# Fitting a minibinder to an ArsR family regulator

How do you grip a surface where oily patches sit right beside charged side chains? A binder has to cover the hydrophobic parts without burying a charge that has no partner. That is the problem posed by this site on an ArsR family DNA-binding transcriptional regulator from Alphaproteobacteria.

Target sequence: MTSPDPEAGDQQREAVALEALSALGQSTRLRIFRHLVTMAPEPQPAGGIADALGCLQNTLSTHLAILARAGLITGARDGRSILYAANFDGMRSLVNYLLEDCCAGRPEVCAPVFQQLEKGCGCAPAAPAARI

Starting design, a 94-residue minibinder: SREYFIETLKEIIKELKKRIPPEDKKSQSIFKQILNVLEMAKEAKSEKKFYFLILMALAKIMKIARMIGDKEINQAADNLIRPAFYIFLKKLFG

In silico complex, binder last:
Amino acid sequence: MTSPDPEAGDQQREAVALEALSALGQSTRLRIFRHLVTMAPEPQPAGGIADALGCLQNTLSTHLAILARAGLITGARDGRSILYAANFDGMRSLVNYLLEDCCAGRPEVCAPVFQQLEKGCGCAPAAPAARI
Amino acid sequence: SREYFIETLKEIIKELKKRIPPEDKKSQSIFKQILNVLEMAKEAKSEKKFYFLILMALAKIMKIARMIGDKEINQAADNLIRPAFYIFLKKLFG
């Protein structure tokens, strides 16, 4: 790979992040990913995932494919089964993209996020910040 | 441990400071943000907040590394991100 064009590299990083966000933007896929993170490092067969989520195994195949295509999980054959695991490298890329510009040197911008991370209370935020 | 991440982060920051061109105002501004994030991490009360702040500092370090073309700093930050990220996600979802 030759030296990346900085603008092309930023566009590629954005495209990767958008695919990951789209993959996680559905409740079943978010539950699958959270389950696989919890079970890490032990890979899980689709039947085990289905049992944990209380759903039918055949409803998961499309969801698993979407997560795998986005690089958020991996699948490896073990005989006739595929074993799935969270791909921390793929999720790391998304999180780095989101965090590299966070707060912009003004801690008050992130104070509500930090308060949520201090506690697991699940309280709704008072008001959303304006998008700029 | 928290001490491991703080001490390793400090070493990366020390090397990064040497490598940022003095006239690169954008990288210098991000570097100040990294120092602020490190101080917040030292005072974080919860493990989730601590590892979130470590990841934020490392993401900003990697941004500077890309801007100045320093693969060594990028790799050092990436080596620390991997265990921090694993711990953060386990605490967030576990």

Every structure here is a computed model, and every binding outcome is a prediction from such models, not a measurement.

The binder meets the target mainly through its third and fourth helices. Each round changes the working design, the best one so far, and is judged against it.

## Round 1: K48D

Is K48D worth pursuing for binding?

Result: Not for binding, which is predicted to be unchanged. Position 48, in helix 3, touches the target's Leu117 as either lysine or aspartate. That neighbor is uncharged, which may explain the indifference to charge. The binder's Arg82 also loses its salt bridge to target Asp89, at no apparent cost.

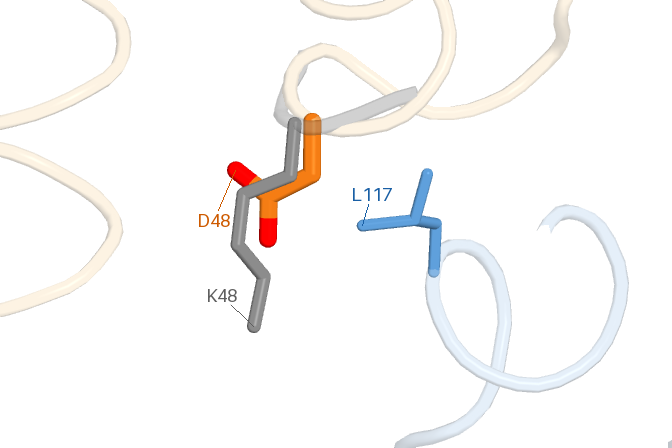
K48D beside Leu117, with the old side chain in gray, the new one in orange and target residues in blue. Here and below, any dashes link polar atoms that lie close in one sampled model; the text counts only contacts that most of the models share.

## Round 2: K45N, S46Y, M56W and K60N

If this variant were built, would it beat the working design?

Result: Probably not; it is predicted to fall far short, and the model cannot place it reliably. Before the changes, the binder's loop residues Lys45 and Ser46 lie by target Glu118. In helix 3, Met56 rests against target Cys102, Cys103 and Phe114, while Lys60 hydrogen-bonds to the backbone of Glu100 and Cys102. Tryptophan may be too bulky or asparagine too short, but no single change can be blamed.

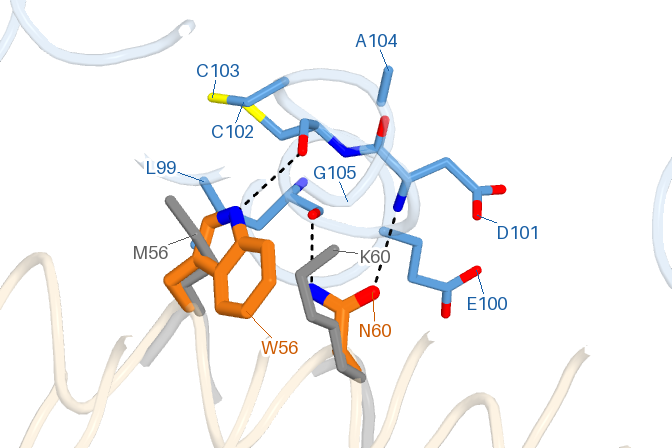
M56W and K60N beside the target's Leu99 to Gly105.

## Round 3: L53V

Does L53V make a poorer binder than the working design?

Result: No, an equivalent one in the model. Leucine and valine at this helix 3 position both reach the target's Phe114, so the smaller hydrophobic side chain seems sufficient.

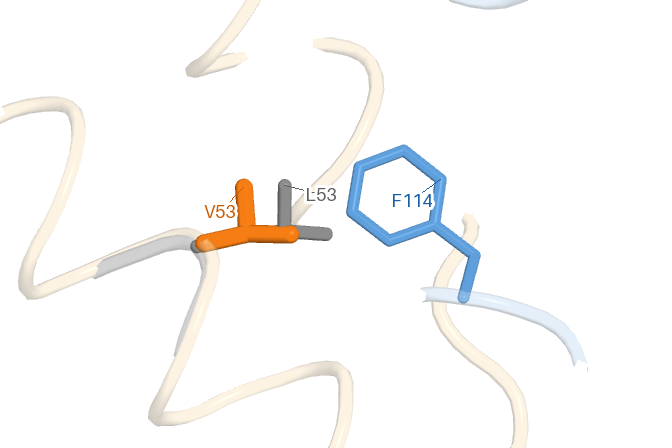
L53V next to the target's Phe114.

## Round 4: I34V

Should I34V count as a downgrade?

Result: No, it is predicted to be a lateral move. Neither side chain at this helix 2 position keeps in contact with the target, so removing a methyl group has little to disturb.

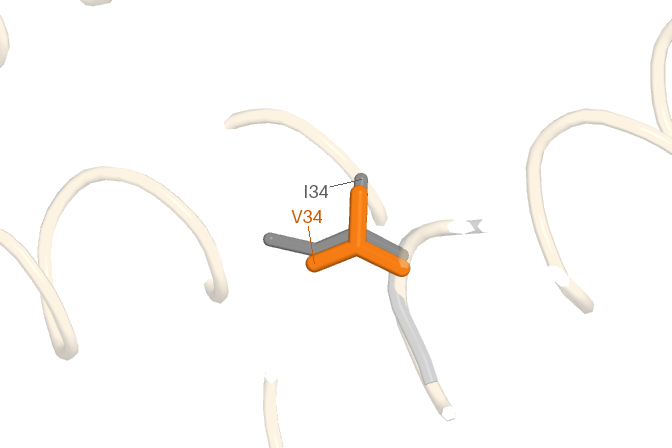
I34V, with no target residue close enough to draw.

## Round 5: N36D

Is N36D worth pursuing?

Result: Not for binding; the prediction is unchanged. The change adds a negative charge to helix 2, but neither asparagine nor aspartate finds a lasting partner on the target.

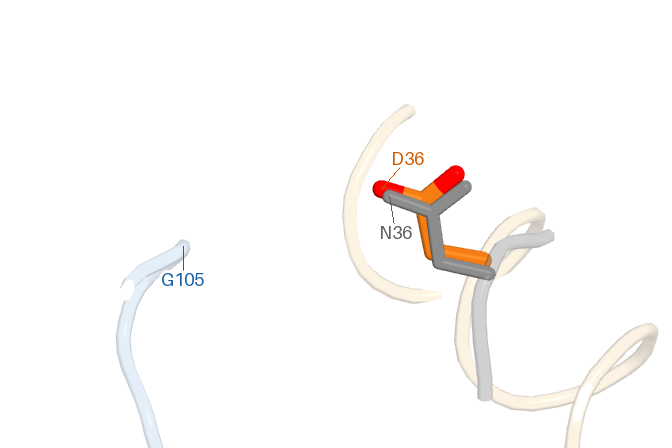
N36D near the target's Gly105.

## Round 6: S46N

Would S46N, once built, outdo the working design?

Result: Probably not; they come out even in the model. The binder's Ser46 hydrogen-bonds to the backbone of target Leu117 and touches Glu118. Asparagine keeps only the Glu118 contact, suggesting that this loop hydrogen bond is dispensable.

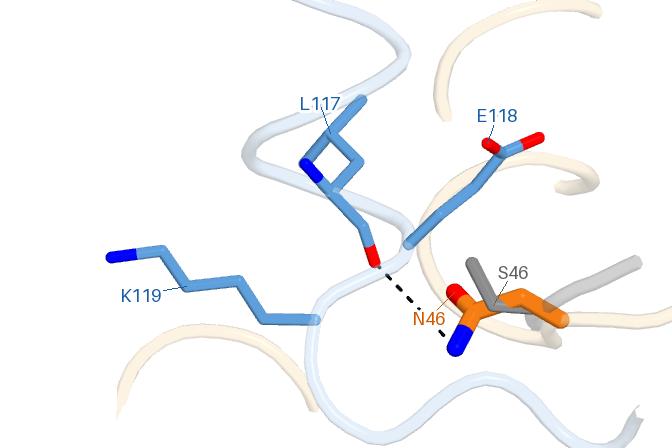
S46N beside the target's Leu117, Glu118 and Lys119.

## Round 7: Q33K, F52L, F85L and Y86H

Is this variant a poorer binder?

Result: No, it is predicted to be equivalent. Lys33 in helix 2 keeps glutamine's contacts with target Ala104 and Gly105, and His86 in helix 4 still meets target Phe88. Leu52 in helix 3 gives up target Val113 but keeps Leu99, Phe114 and Leu117. Leu85 in helix 4 gives up Arg92 but keeps Phe88, Met91 and Val95. Leucine seems able to cover much of what these phenylalanines cover, although gains and losses could be canceling.

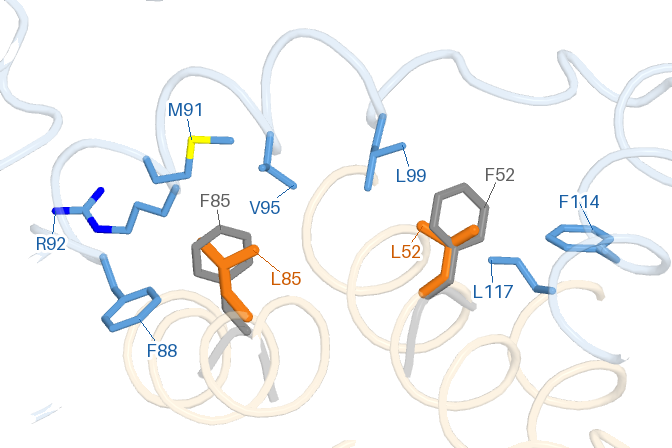
F85L and F52L among the target's Phe88, Met91, Val95, Leu99, Phe114 and Leu117.

## Round 8: Q33W, S46R, R82Y and G94N

Do these changes amount to a downgrade?

Result: Yes, a large predicted one, with no trustworthy model of the complex. The changes enlarge the binder's Gln33, beside target Ala104 and Gly105, and Ser46, beside Leu117 and Glu118. They also remove Arg82's charge opposite target Asp89 and alter the terminal Gly94, which grazes Thr38. Crowding is plausible, but the cause remains unresolved.

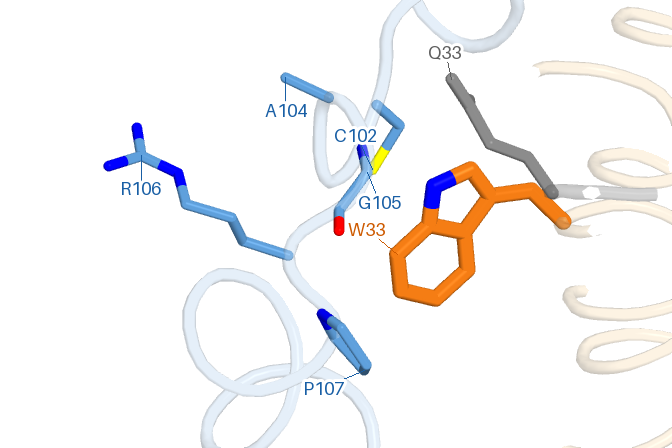
Q33W near the target's Cys102, Ala104, Gly105 and Pro107.

## Round 9: D78G

Is there a binding case for D78G?

Result: No, predicted binding stays about the same. Asp78 in helix 4 forms a salt bridge with the target's Arg92, and glycine loses that contact altogether. Surface ion pairs compete with water, which may be why this one adds so little.

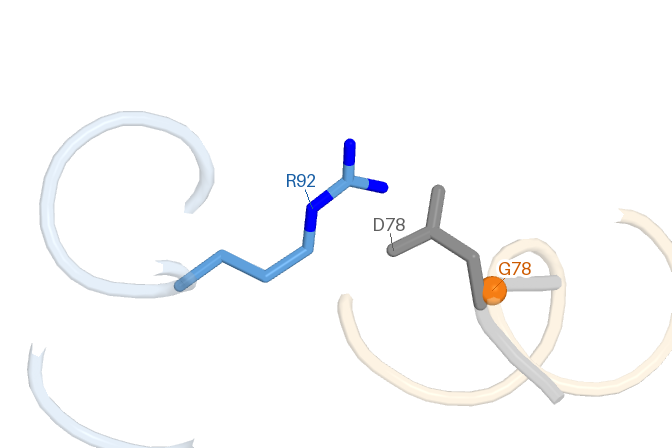
D78G opposite the target's Arg92.

## Round 10: L55Q

Assuming L55Q were built, would it beat the working design?

Result: Most likely, yes, according to the model. Leu55 in helix 3 only brushes the target's Leu99. Glutamine settles against it and hydrogen-bonds to Asn96, plausibly suiting a spot where oily and polar surfaces meet. The binder's Met56 also gains Leu99, and the backbone at positions 45 and 46 bonds to target Glu118, so the benefit may be spread out. L55Q joins the working design.

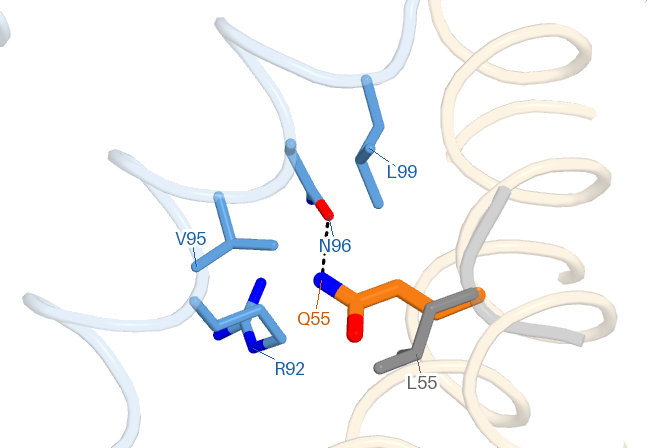
L55Q beside the target's Arg92, Val95, Asn96 and Leu99.

## Round 11: M40L

Does M40L bind more poorly than the working design?

Result: No, it is expected to bind equally well. Met40 in helix 2 leans on the target's Phe114, whereas leucine hardly reaches it. The contact appears to be a minor one.

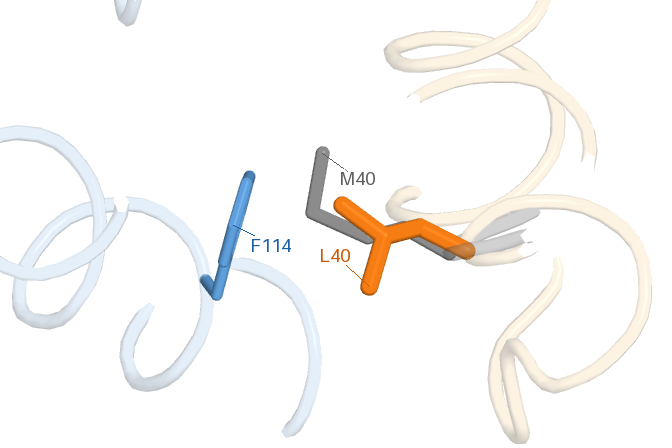
M40L near the target's Phe114.

## Round 12: F85I

Should we consider F85I a downgrade?

Result: No, a predicted upgrade. The binder's Phe85 touches target Phe88, Met91, Arg92 and Val95, while isoleucine keeps just Arg92 and Val95. Elsewhere, the binder's Lys48 and its own Phe88 gain contact with target Leu117, though the backbone bonds to Glu118 disappear. A more compact side chain may let the helices seat better. F85I is carried forward.

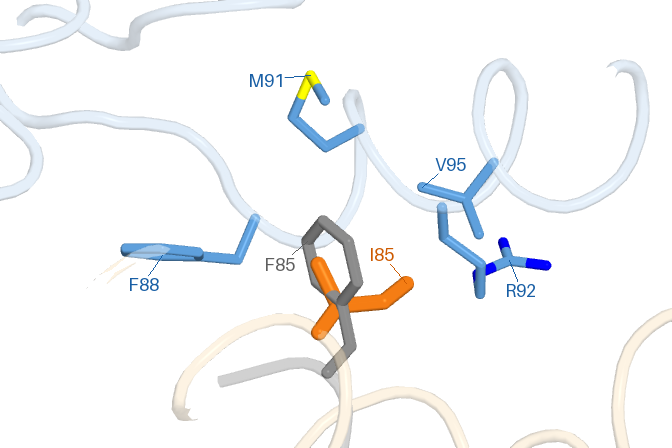
F85I facing the target's Phe88, Met91, Arg92 and Val95.

## Round 13: R66E

Is R66E worth pursuing for binding?

Result: No, it is predicted to bind far worse. Arg66 in helix 3 forms a salt bridge with the target's Glu100, despite lying near the positive Arg13. Glutamate loses that bridge and only skims Arg13. It also brings negative charge toward Glu100, so repulsion probably adds to the damage.

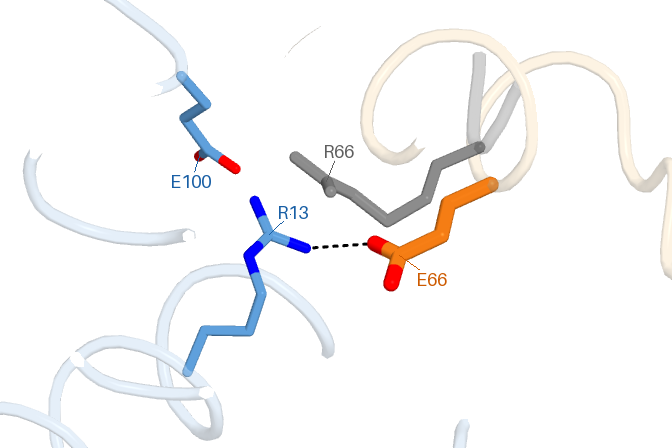
R66E with the target's Arg13 and Glu100.

## Round 14: M40I

If built, would M40I come out ahead?

Result: Probably not; the prediction is a tie. Isoleucine keeps methionine's contact with target Phe114 and adds Pro107. As with leucine, adjusting hydrophobic contact from this position makes little difference.

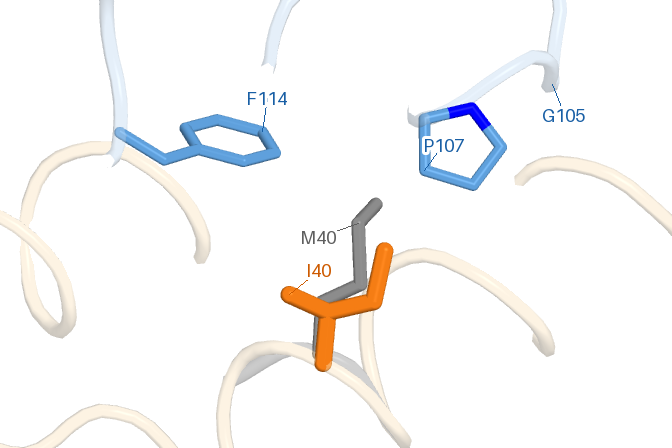
M40I near the target's Gly105, Pro107 and Phe114.

## Round 15: K45E, I81V, R82Q and F88T

Is this variant a poorer binder than the working design?

Result: Yes, much poorer in the model. Loop residue 45 goes from grazing target Glu118 to bonding with it through the backbone, but now carries the same charge. In helix 4, Val81 still touches target Arg92, Gln82 trades the Asp89 salt bridge for plain contact with Phe88 and Asp89, and Thr88 loses phenylalanine's hold on Leu117. Repulsion and lost hydrophobic cover could both contribute. The salt bridge alone is a doubtful explanation, since round 1 loses it harmlessly.

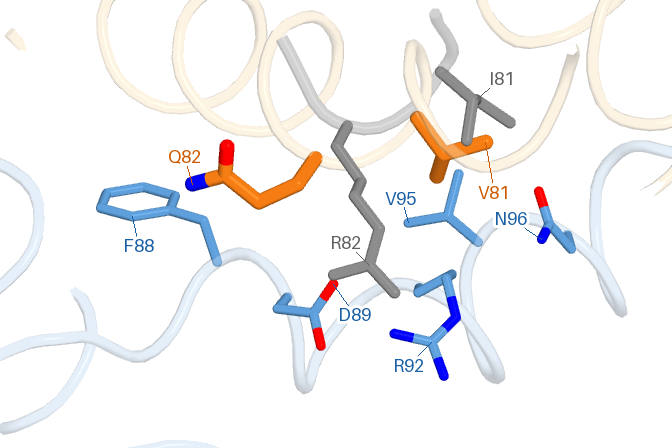
R82Q and I81V near the target's Phe88, Asp89, Arg92 and Val95.

## Round 16: K60Y

Is K60Y a step down?

Result: Yes, a large predicted downgrade. The binder's Lys60 hydrogen-bonds to the backbone of target Glu100 and Cys102, where a helix gives way to a loop. Tyrosine still touches Glu100 but keeps only the Cys102 bond, and the binder's Lys48 and Phe88 lose target Leu117. Lysine's flexible, positive tip likely suits the carbonyls exposed at a helix end better than a neutral ring does.

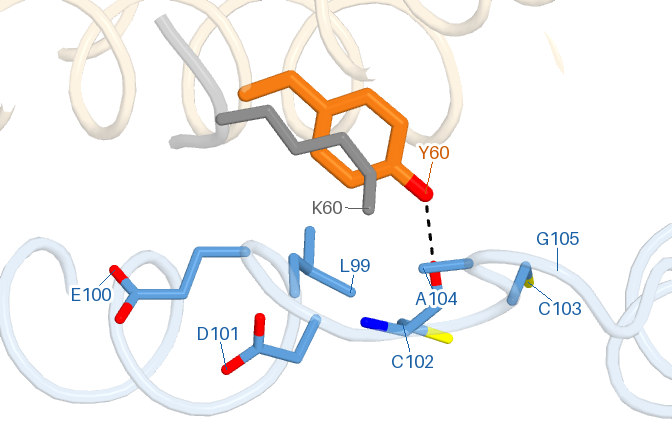
K60Y beside the target's Leu99 to Gly105.

## Round 17: M56L, A59M, K63R and I85V

Is this combination worth pursuing?

Result: No, predicted binding is far worse, and the model finds no convincing arrangement. In the working design, Met56 touches target Leu99, Cys102 and Cys103, and Ala59 sits against Asn96, Leu99 and Glu100. Lys63 pairs with target Asp101, and Ile85 meets Arg92 and Val95. Methionine may overfill the space that alanine occupies, but this round cannot isolate that.

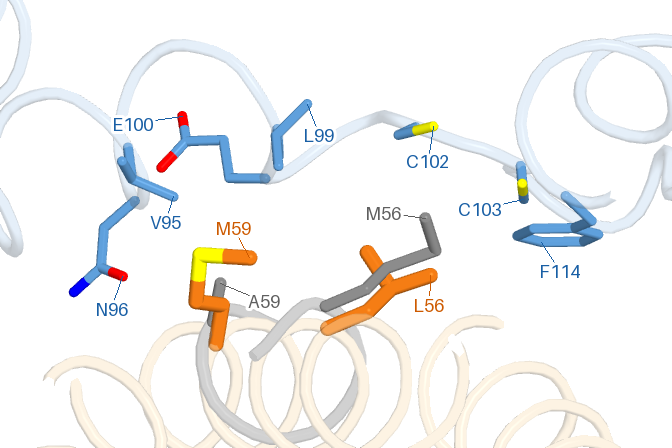
A59M and M56L near the target's Asn96, Leu99, Glu100, Cys102, Cys103 and Phe114.

## Round 18: K10E, S46A, Q55L and I81G

Assuming this variant were built, would it beat the working design?

Result: Most likely, yes; it is predicted to bind better. Position 10 in helix 1 stays clear of the target. Ala46 gives up serine's bond to target Leu117, keeps Glu118 and gains Cys121. Position 55 returns to leucine and touches target Val95, as Gln55 does by this stage, with no bond to Asn96. Gly81 largely withdraws from target Arg92, while the binder's Ile85 gains target Phe88. Smaller side chains may allow a closer fit, but the credit cannot be divided. All four changes are kept.

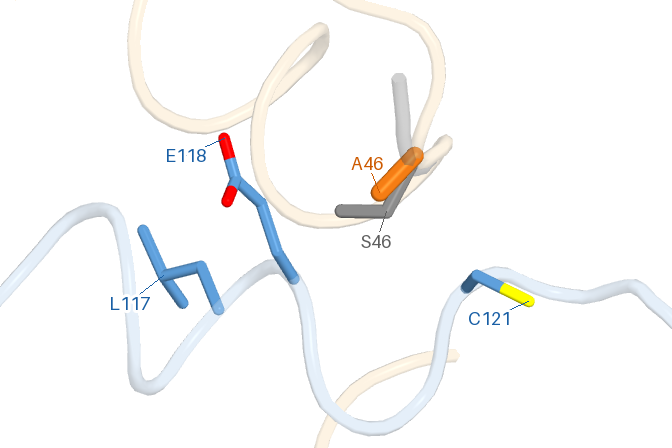
S46A beside the target's Leu117, Glu118 and Cys121.

## Round 19: P21K, A46N, Q75E and G94Q

Does this variant bind more poorly?

Result: No, it is computed to be equivalent, so the working design stands. Binder positions 21 and 94, in loops, and 75, in helix 4, have no persistent target contact before or after. Asn46 keeps target Glu118 but loses alanine's contact with Cys121, suggesting that contact is not essential.

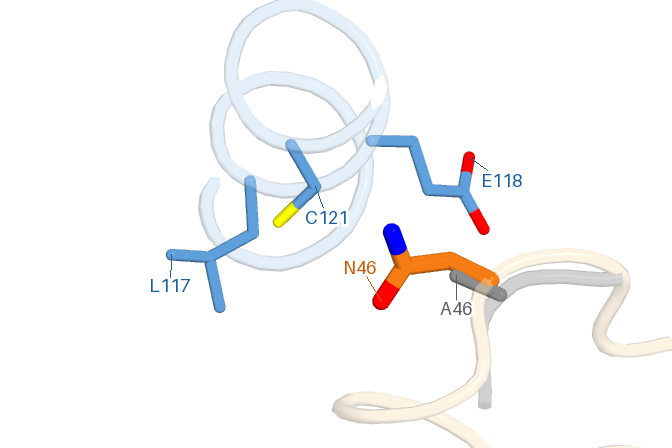
A46N beside the target's Leu117, Glu118 and Cys121.

## What this target wants from a binder

The best design comes from round 18. It differs from the start by K10E, S46A, I81G and F85I, and is predicted to bind far better, with a confidently modeled interface.

Final sequence: SREYFIETLEEIIKELKKRIPPEDKKSQSIFKQILNVLEMAKEAKAEKKFYFLILMALAKIMKIARMIGDKEINQAADNLGRPAIYIFLKKLFG

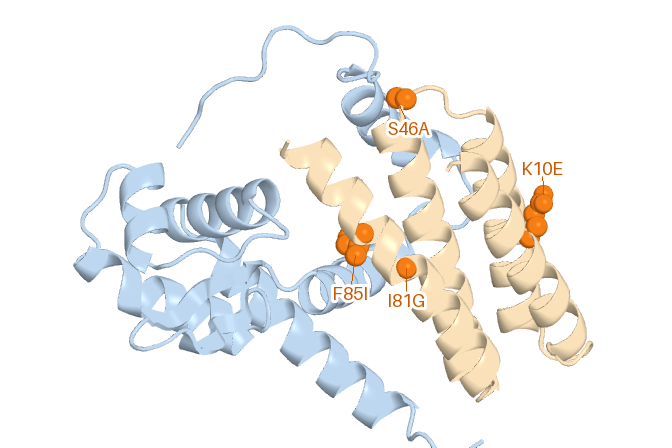
The final complex, with the target in pale blue, the binder in pale orange and side chains that differ from the start as orange spheres.

The predictions favor positive charge along helix 3, facing the target's Glu100 to Cys102. Lys60 bonds to the backbone there and Arg66 pairs with Glu100, and each is costly to replace in the single changes tried. Lys63 pairs with Asp101 but is never tested alone.

They also favor well-fitted hydrophobic side chains. The binder's Phe52, Leu53, Met56 and Ala59 cover the surface around target Leu99, Cys102 and Phe114. At position 85, facing target Val95, isoleucine is preferred to phenylalanine. The binder's Leu89, Lys90 and Phe93 extend the modeled interface across target Phe88, Val37 and Phe33, though their importance is untested.

Positions 34, 36, 40, 48 and 78 tolerate the changes tried, and position 46 accepts serine, alanine or asparagine. The predictions argue against an acid at 66 or an aromatic ring at 60 and, less certainly, against added bulk at 46, 56 or 59.